# Tuning an antibody Fv against a PI-PLC X-box domain

The target is the PI-PLC X-box domain of mouse inactive phospholipase C-like protein 2.

Target sequence: QDMKQPLSHYFINSSHNTYLIEDQFRGPSDITGYIRALKMGCRSVELDVWDGPDNEPVIYTGHTMTSQIVFRSVIDIINKYAFFASEYPLILCLENHCSIKQQKVMVQHMKKILGDKLYTTSPNMEESYLPSPDVLKGKILIKAK

Starting Fv, numbered sequentially along each chain: VH: QVQLQESGPGLVKPSETLSLTCTVSGFSIGRTEWHWVRQAPGKGLEWLGVIYYAGVSLYNTPFTSRLTISVDTSKNQFSLKLSSVTAADTAVYYCAREDDLALEHWGQGTLVTVSS VL: EIVLTQSPDFQSVTPKEKVTITCRASQSVINYLHWYQQKPDQSPKLLIKHASTLVSGIPSRFSGSGSGTDFTLTINSLEAEDAATYYCQQIFSLIETFGQGTKLEIK

Predicted structure:
């Protein structure tokens, strides 16, 4: 909540893998859950991404293979609502199970849909301190698992 | 210049299904959301629901069992079906396009009367 | 469900005067409240979005203010064509709602 603290202090990153953010959203079985969570201001969402039919990646909610959501559709919802209730960075925690072919489709969708919101440059840890949430306002960060 | 036009029967019998189509011109359906709103004679605006570009629909609570909103991208149209209608469903029905979270573009509205 | 309550329901107004219409939400909608104008036998027309942003093409005599639960639409110098019914709308919740409307008539 303190906007002056470095991002690594408030969010899960690769160097702090054991820390969980209280407002993390774990995906539901349908897209309405993503809409609700983002409108309520969650700053971290988890996407479990797998190969789907017709060269389109899908997201499973972790219970059955019948509970899939098209990846592109979730990215569309993220683009619309990421900063609906909060200007602070939104973290997408991707658990990638896709083939290389569909990983390329994932990247294409994220770049095309998220555009300037997408933070594609890795943080420069050689600077004097880690980036603060203020520096990353309006940005969507990708965290691999 | 986005234009929306509602079409469908102006008279529907009780217990039957009200079916309306909104034809969109000047803009391709995609990446925005499409709404239906109605207004009973002499009354205020009532939001019915929305369909997202991705194909998900959300409906106002009283209508969840009776309302279907769908998109036909090949015809650049979206539609409303309201089943089991009664006289209380008599209203002017508007279709609308969402832009920047607001209903920027509205159709002219079409009156649907539910009567025997 | 978020209920929007407008005040007044009806007001008879004189041209060139300032008119104020209020909208109160039953819970906070942040700034996710819009204002529409509807003239008789016409579709609603968006005036103000996000509480205070004037829509392109709308006369500058219209303004909006407020956040959270209390919102105001102001017409600074009323003109005859402003006779209409005005509605607020919230889009904060999944289920969107409109206020009951405020009808303005010219004296």
């Amino acid at each position: 909540q303190d906007m002056k603290q470095p991002l690594s202090h408030y969010f899960i990153n690769s160097s702090h893998n054991t820390y969980l953010i209280e407002d993390q959203f774990r995906g539901p079985s349908d897209i309405t859950g993503y809409i609700r969570a983002l409108k309520m201001g969650c700053r971290s969402v988890e996407l479990d991404v797998w190969d789907g039919p017709d060269n389109e990646p899908v997201i499973y909610t972790g219970h059955t293979m019948t509970s899939q959501i098209v990846f592109r559709s979730v990215i569309d919802i993220i683009n619309k609502y990421a900063f609906f209730a909060s200007e602070y960075p939104l973290i997408l925690c991707l658990e990638n199970h896709c083939s290389i072919k569909q990983q390329k489709v994932m990247v294409q969708h994220m770049k095309k849909i998220l555009g300037d919101k997408l933070y594609t440059t890795s943080p420069n840890m050689e600077e004097s301190y880690l980036p603060s949430p203020d520096v990353l306002k309006g940005k969507i960060l990708i965290k691999a698992k | 210049q986005v234009q929306l036009q509602e079409s469908g029967p102006g008279l529907v019998k009780p217990s039957e299904t009200l079916s309306l189509t909104c034809t969109v011109s000047g803009f391709s359906i995609g990446r925005t959301e499409w709404h239906w709103v109605r207004q009973a004679p002499g009354k205020g605006l009532e939001w019915l629901g929305v369909i997202y570009y991705a194909g998900v629909s959300l409906y106002n609570t009283p209508f969840t069992s009776r309302l279907t909103i769908s998109v036909d991208t090949s015809k650049n149209q979206f539609s409303l079906k309201l089943s089991s209608v009664t006289a209380a469903d008599t209203a002017v029905y508007y279709c609308a396009r969402e832009d920047d979270l607001a209903l920027e573009h509205w159709g002219q509205g079409t009156l649907v009367t539910v009567s025997s | 469900e978020i209920v929007l309550t407008q005040s007044p329901d009806f007001q008879s107004v004189t041209p060139k005067e300032k008119v104020t219409i209020t909208c109160r939400a039953s819970q906070s909608v942040i700034n996710y409240l819009h204002w529409y104008q509807q003239k008789p036998d016409q579709s609603p027309k968006l005036l103000i979005k996000h509480a205070s942003t004037l829509v392109s093409g709308i006369p500058s005599r219209f303004s909006g203010s407020g956040s959270g639960t209390d919102f105001t639409l102001t017409i600074n110098s009323l003109e005859a064509e402003d006779a209409a019914t005005y509605y607020c709308q919230q889009i904060f919740s999944l289920i969107e709602t409109f206020g009951q409307g405020t009808k303005l008539e010219i004296k």

Every structure and outcome here comes from computation, not from measurement.

## Around target Phe84 and Lys80

The first design mutates VH Ala54 to Ser and VL Tyr32 to Lys. The alanine rests on target Ser73, while the tyrosine lies against target Phe84 and hydrogen-bonds to its backbone. Which binds more tightly, this design or the start?

Prediction: This design, which becomes the parent sequence. Both new residues keep the old contacts, so those do not explain the gain.

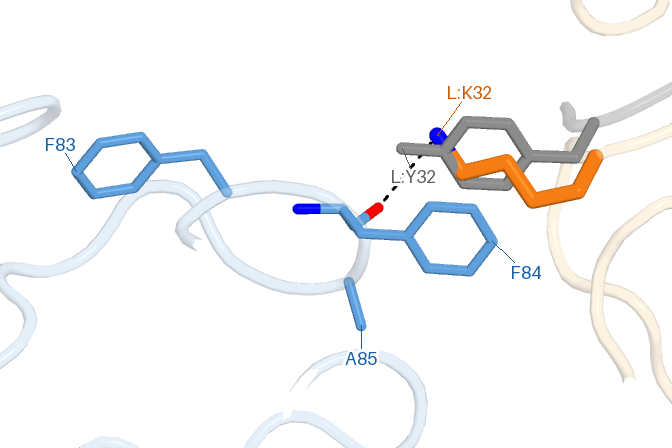
VL Tyr32 to Lys beside target Phe83, Phe84 and Ala85, with the old side chain gray, the new orange and the target blue. In every panel, a dashed line is a polar contact in that particular model; the text counts only contacts that most of the models share.

VH Glu33 forms a salt bridge with target Lys80, and VH Leu101 touches target Lys80 and Phe84. Does mutating Glu33 to Ala and Leu101 to Tyr strengthen binding?

Prediction: No, it roughly matches the parent sequence. VH Tyr101 adds contact with target Tyr81 and a hydrogen bond to the Lys80 backbone, but the salt bridge and some packing elsewhere disappear. Gains and losses may cancel.

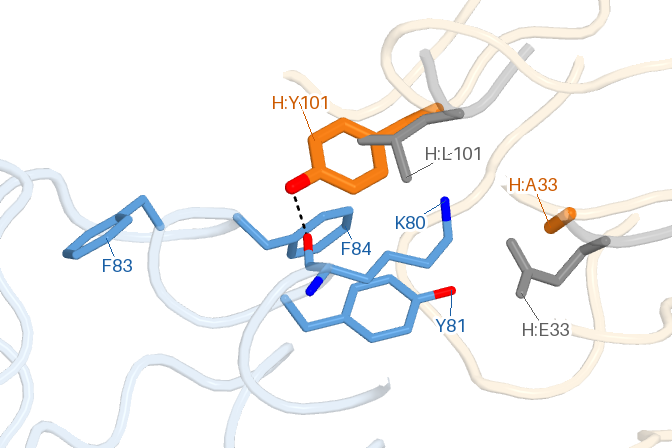
VH Leu101 to Tyr and Glu33 to Ala, with target Lys80, Tyr81 and Phe84.

Next, VH Leu101 to Tyr is paired with VL Ser93 to Gly, where the serine's backbone hydrogen-bonds to target Lys39. Should we expect binding to hold or change?

Prediction: Change, slightly for the better, and both mutations carry forward. The glycine keeps the backbone bond, and VH Tyr101 makes the same new contacts, this time with VH Glu33 in place. That combination may explain the edge, though neither mutation is tested alone.

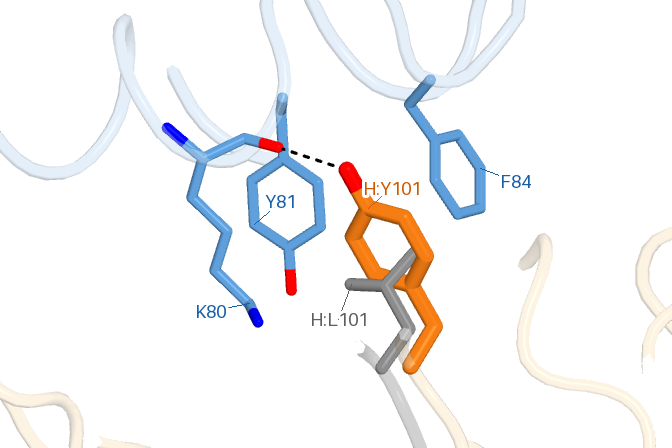
VH Leu101 to Tyr beside target Lys80, Tyr81 and Phe84.

VL Lys32 contacts target Phe84, and VL Gly93 bonds to target Lys39. What is the verdict on reverting Lys32 to Tyr and Gly93 to Ser: tighter, looser or the same?

Prediction: Looser. Both positions keep their contacts, leaving the cause unclear, although VL Ile30 slips off target Ala85. At least one of the parent's two residues appears to matter.

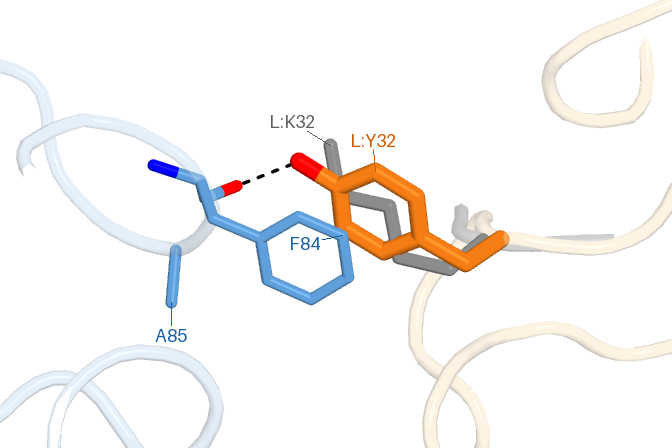
VL Lys32 to Tyr beside target Phe84 and Ala85.

## CDR-H2 and the light-chain loops

VH Tyr52 sits among target Ile35, Ile77, Lys80 and Tyr81, hydrogen-bonding to the last. VH Val56 touches target Ile31, VH Ser57 has no steady partner, and VL Ile30 meets target Ala85. Would VH Tyr52 to Phe, Val56 to Ala and Ser57 to Thr, plus VL Ile30 to Met, improve the binder?

Prediction: Probably not; it looks unchanged. The packing survives, and VH Phe52 also reaches target Ile31. The hydrogen bond is gone, suggesting that the ring matters more than its hydroxyl on this largely hydrophobic patch.

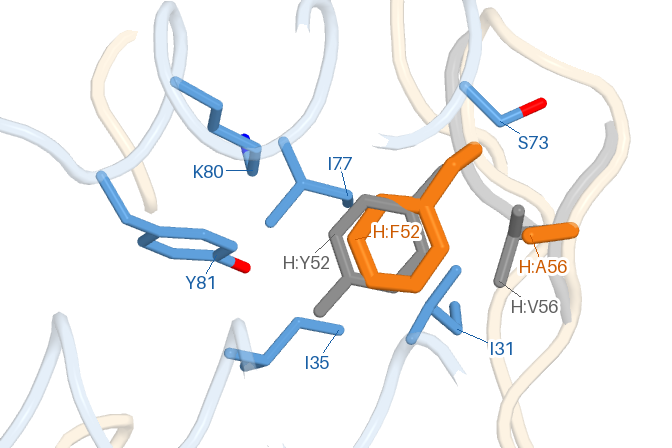
VH Tyr52 to Phe and Val56 to Ala, with target Ile31, Ile35, Ile77 and Tyr81.

VL Phe92 only grazes target Lys39, Met40 and Phe84. What does mutating it to Gly, along with VH Tyr52 to Phe, do to affinity?

Prediction: Leaves it about the same. VH Phe52 keeps the tyrosine's four packing partners, and VL Gly92 remains at the fringe. The deleted light-chain ring probably contributes little.

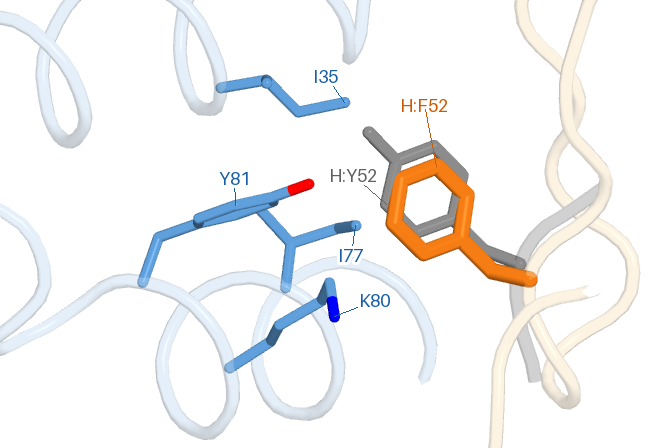
VH Tyr52 to Phe among target Ile35, Ile77, Lys80 and Tyr81.

Another design combines VH Thr32 to Ser and Glu33 to Ala with VL Ile30 to Met and Phe92 to Gly. The threonine has no steady contact; the others respectively bridge to target Lys80, touch Ala85 and skim Phe84. Which binds more tightly, design or parent?

Prediction: Neither; they look equivalent. VL Met30 still meets target Ala85, while VH Ala33 hardly reaches Lys80. The lost salt bridge seems dispensable, perhaps because VH Glu98 pairs with the same lysine.

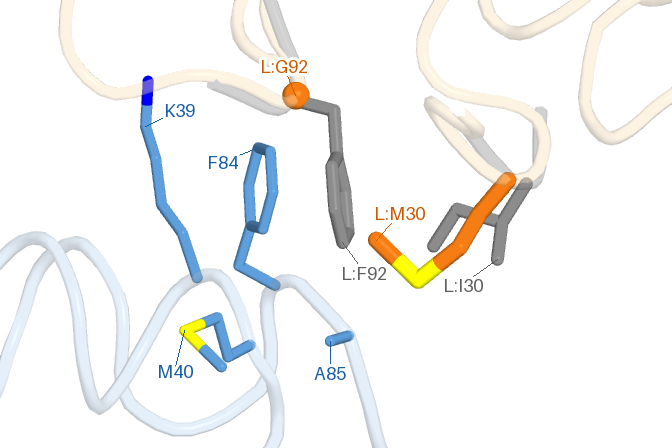
VL Ile30 to Met and Phe92 to Gly, with target Lys39, Met40, Phe84 and Ala85.

VL Glu96 has only marginal contact with target Lys39. Does mutating it to Trp strengthen binding when joined by VH Glu33 to Asp, Tyr52 to Phe and Val56 to Ala, which face target Lys80 and the hydrophobic patch?

Prediction: No, binding stays level. VH Asp33 keeps the salt bridge, VH Phe52 trades target Tyr81 for Ile31, and VL Trp96 remains marginal. Other residues pick up target Phe25, with no evident net benefit.

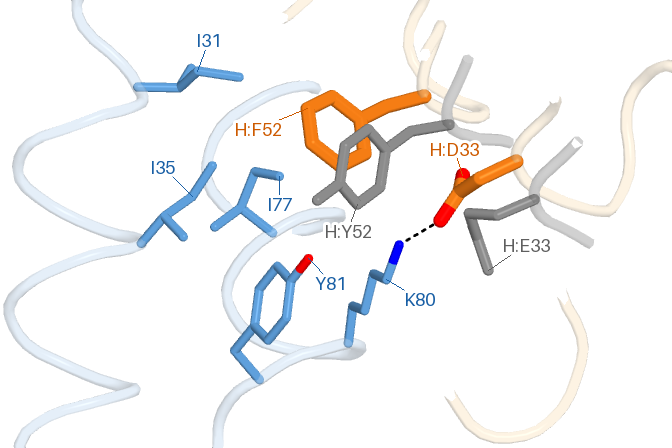
VH Tyr52 to Phe and Glu33 to Asp, with target Ile31, Ile35, Ile77 and Lys80.

VH Tyr53 leans on target Asp76. Should we expect mutating it to Ser, together with the peripheral VL Phe92 to Glu, to leave binding intact or change it?

Prediction: Leave it intact. VH Ser53 and Ser54 both hydrogen-bond to target Asp76, while VL Glu92 stays peripheral. Some packing is lost and VH Glu33 comes near the like-charged Asp76, which may offset the new bonds.

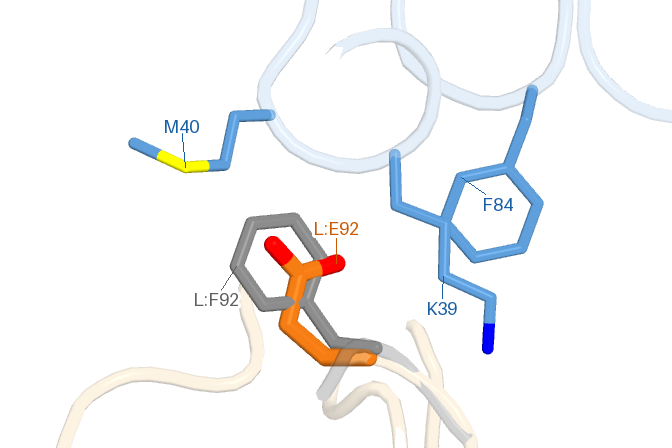
VL Phe92 to Glu beside target Lys39, Met40 and Phe84.

VH Tyr52 spans the hydrophobic patch, and VL Lys32 hydrogen-bonds to the backbone of target Phe84. What is the verdict on Tyr52 to Ile with Lys32 to Phe: tighter, looser or the same?

Prediction: Much looser. VH Ile52 retains only target Ile77. VL Phe32 rests on target Phe84 and Ala85 but has no side-chain donor for the hydrogen bond. Either loss could be responsible, and new heavy-chain contacts with target Gln24 and Phe25 do not compensate.

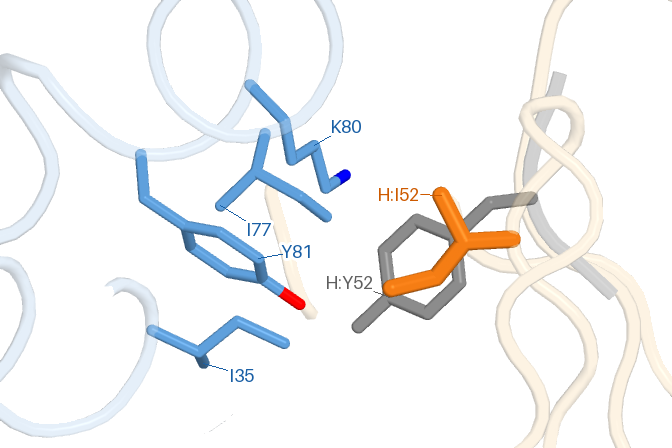
VH Tyr52 to Ile among target Ile35, Ile77, Lys80 and Tyr81.

## Near target Asp76 and Lys39

VH Ser54 lies against target Ser73 and Asp76, while VL Phe92 brushes target Met40 and its neighbours. Would Ser54 to Gly and Phe92 to Leu make the binder better?

Prediction: Probably not; it looks much the same. VH Gly54 nearly loses touch, while VL Leu92 settles on target Met40 and VL Glu96 gains a salt bridge to target Lys39. This may be an even trade.

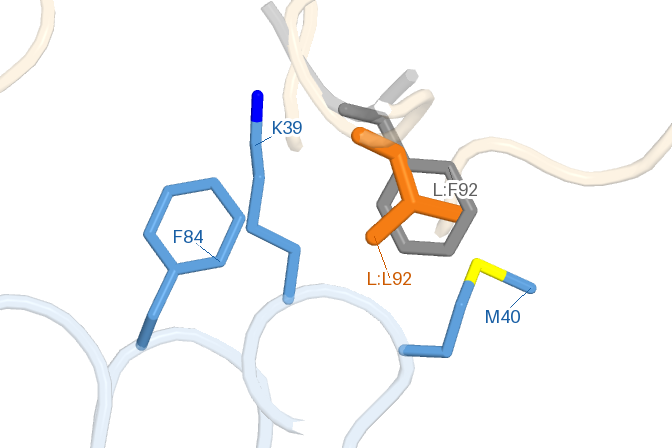
VL Phe92 to Leu beside target Lys39, Met40 and Phe84.

Now VH Ser54 to His and Tyr101 to Trp accompany VL Lys32 to Trp and Gly93 to Trp. The serine touches target Ser73 and Asp76, and the other three hydrogen-bond to target Lys80, Phe84 and Lys39, respectively. What happens to affinity?

Prediction: It falls sharply. VH Trp101 and VL Trp32 keep their packing but lose both bonds to the target backbone. Those losses, or the added bulk, may outweigh new hydrogen bonds from VH His54 to target Arg72 and Asp76.

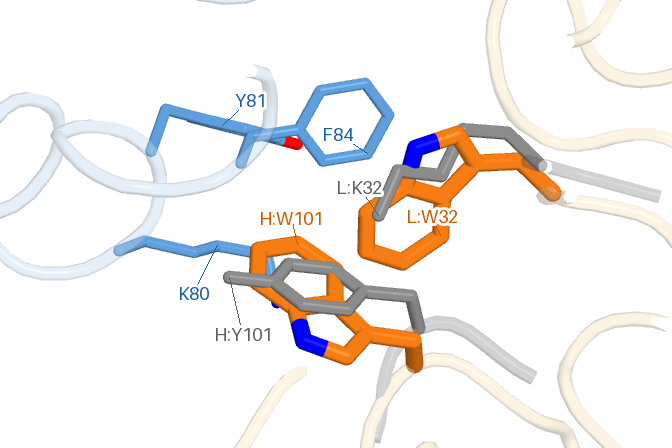
VH Tyr101 to Trp and VL Lys32 to Trp, with target Lys80, Tyr81 and Phe84.

VH Tyr53 to Lys replaces the ring against target Asp76. With it come VH Thr32 to Ser, off the interface, VH Tyr52 to Phe, on the hydrophobic patch, and VL Phe92 to Gly, at the fringe. Which binds more tightly, this design or the parent sequence?

Prediction: This design, and all four mutations are kept. VH Phe52 holds the patch, while VH Lys53 only brushes target Asp76. The other three mutations have appeared in neutral designs, which points to the lysine without isolating it. It forms no salt bridge, but its charge may ease the close approach of VH Glu33 to target Asp76.

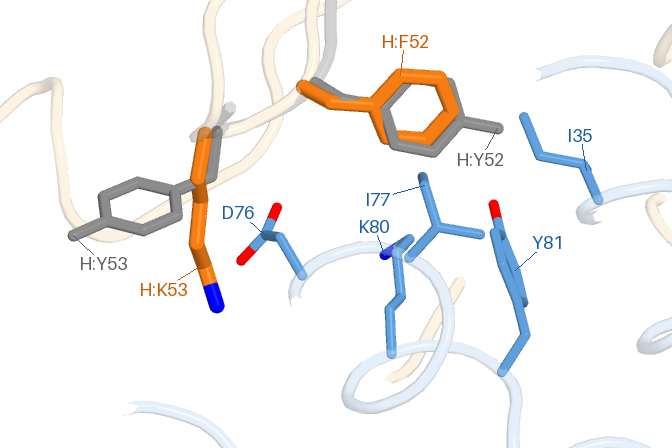
VH Tyr52 to Phe and Tyr53 to Lys, with target Ile35, Asp76, Ile77 and Tyr81.

In this parent sequence, VH Phe52 covers the patch, VH Lys53 and Ser54 adjoin target Asp76, and VL Gly92 skims target Lys39 and Phe84. Does mutating Phe52 to Tyr, Lys53 to Gly, Ser54 to Glu and Gly92 to Trp strengthen binding?

Prediction: No, binding weakens. VH Tyr52 regains its bond to target Tyr81, VH Glu54 bridges to target Arg72, and VL Trp92 packs broadly, yet VH Gly53 has no steady contact. Removing a positive charge and adding a negative one near target Asp76 may cost more than those gains.

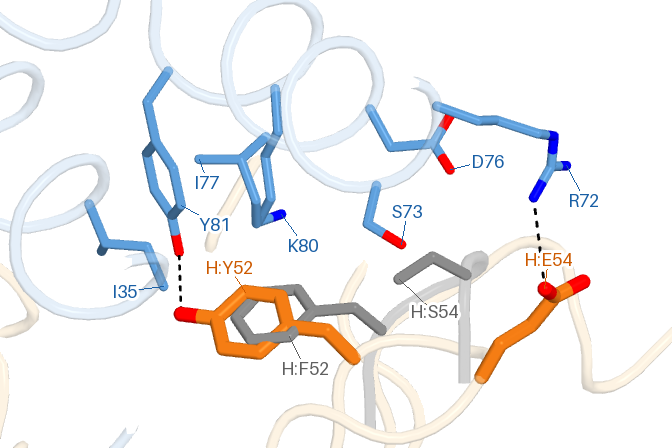
VH Phe52 to Tyr and Ser54 to Glu, with target Arg72, Ser73, Asp76 and Tyr81.

## What the target wants

The best design carries VH Thr32 to Ser, Tyr52 to Phe, Tyr53 to Lys, Ala54 to Ser and Leu101 to Tyr, with VL Tyr32 to Lys, Phe92 to Gly and Ser93 to Gly. Its interface is confidently modelled, and it is predicted to bind far better than the start.

Final sequence: VH: QVQLQESGPGLVKPSETLSLTCTVSGFSIGRSEWHWVRQAPGKGLEWLGVIFKSGVSLYNTPFTSRLTISVDTSKNQFSLKLSSVTAADTAVYYCAREDDYALEHWGQGTLVTVSS VL: EIVLTQSPDFQSVTPKEKVTITCRASQSVINKLHWYQQKPDQSPKLLIKHASTLVSGIPSRFSGSGSGTDFTLTINSLEAEDAATYYCQQIGGLIETFGQGTKLEIK

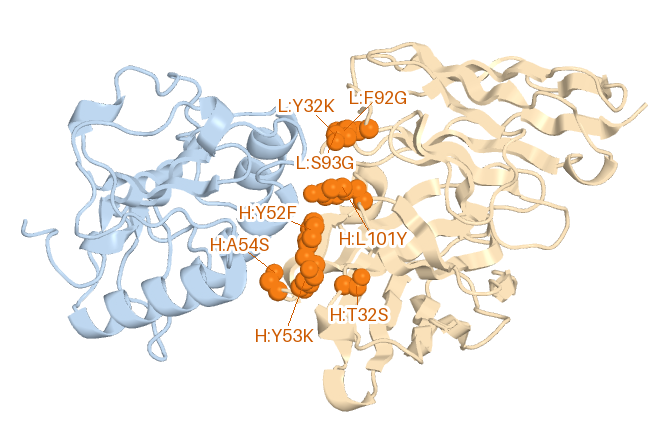
The final complex, target pale blue and binder pale orange, with side chains that differ from the start as orange spheres.

The predictions favor Phe or Tyr at VH 52, covering target Ile35, Ile77 and Tyr81. They also favor VH Tyr101 and VL Lys32, which flank target Phe84 and hydrogen-bond to the target backbone. VH Glu33 and Glu98 pair with target Lys80, although the former appears replaceable. VL 91 and 93 hold target Lys39 through their backbones, and glycine suffices at VL 92 and 93. Near target Asp76, the preferred combination is a positive VH 53 beside a small VH 54.

The changes to avoid come from combined mutations, so each is tentative: swapping the VH 52 ring for a branched side chain, putting an aromatic at VL 32, crowding the interface with tryptophans, and making CDR-H2 more negative.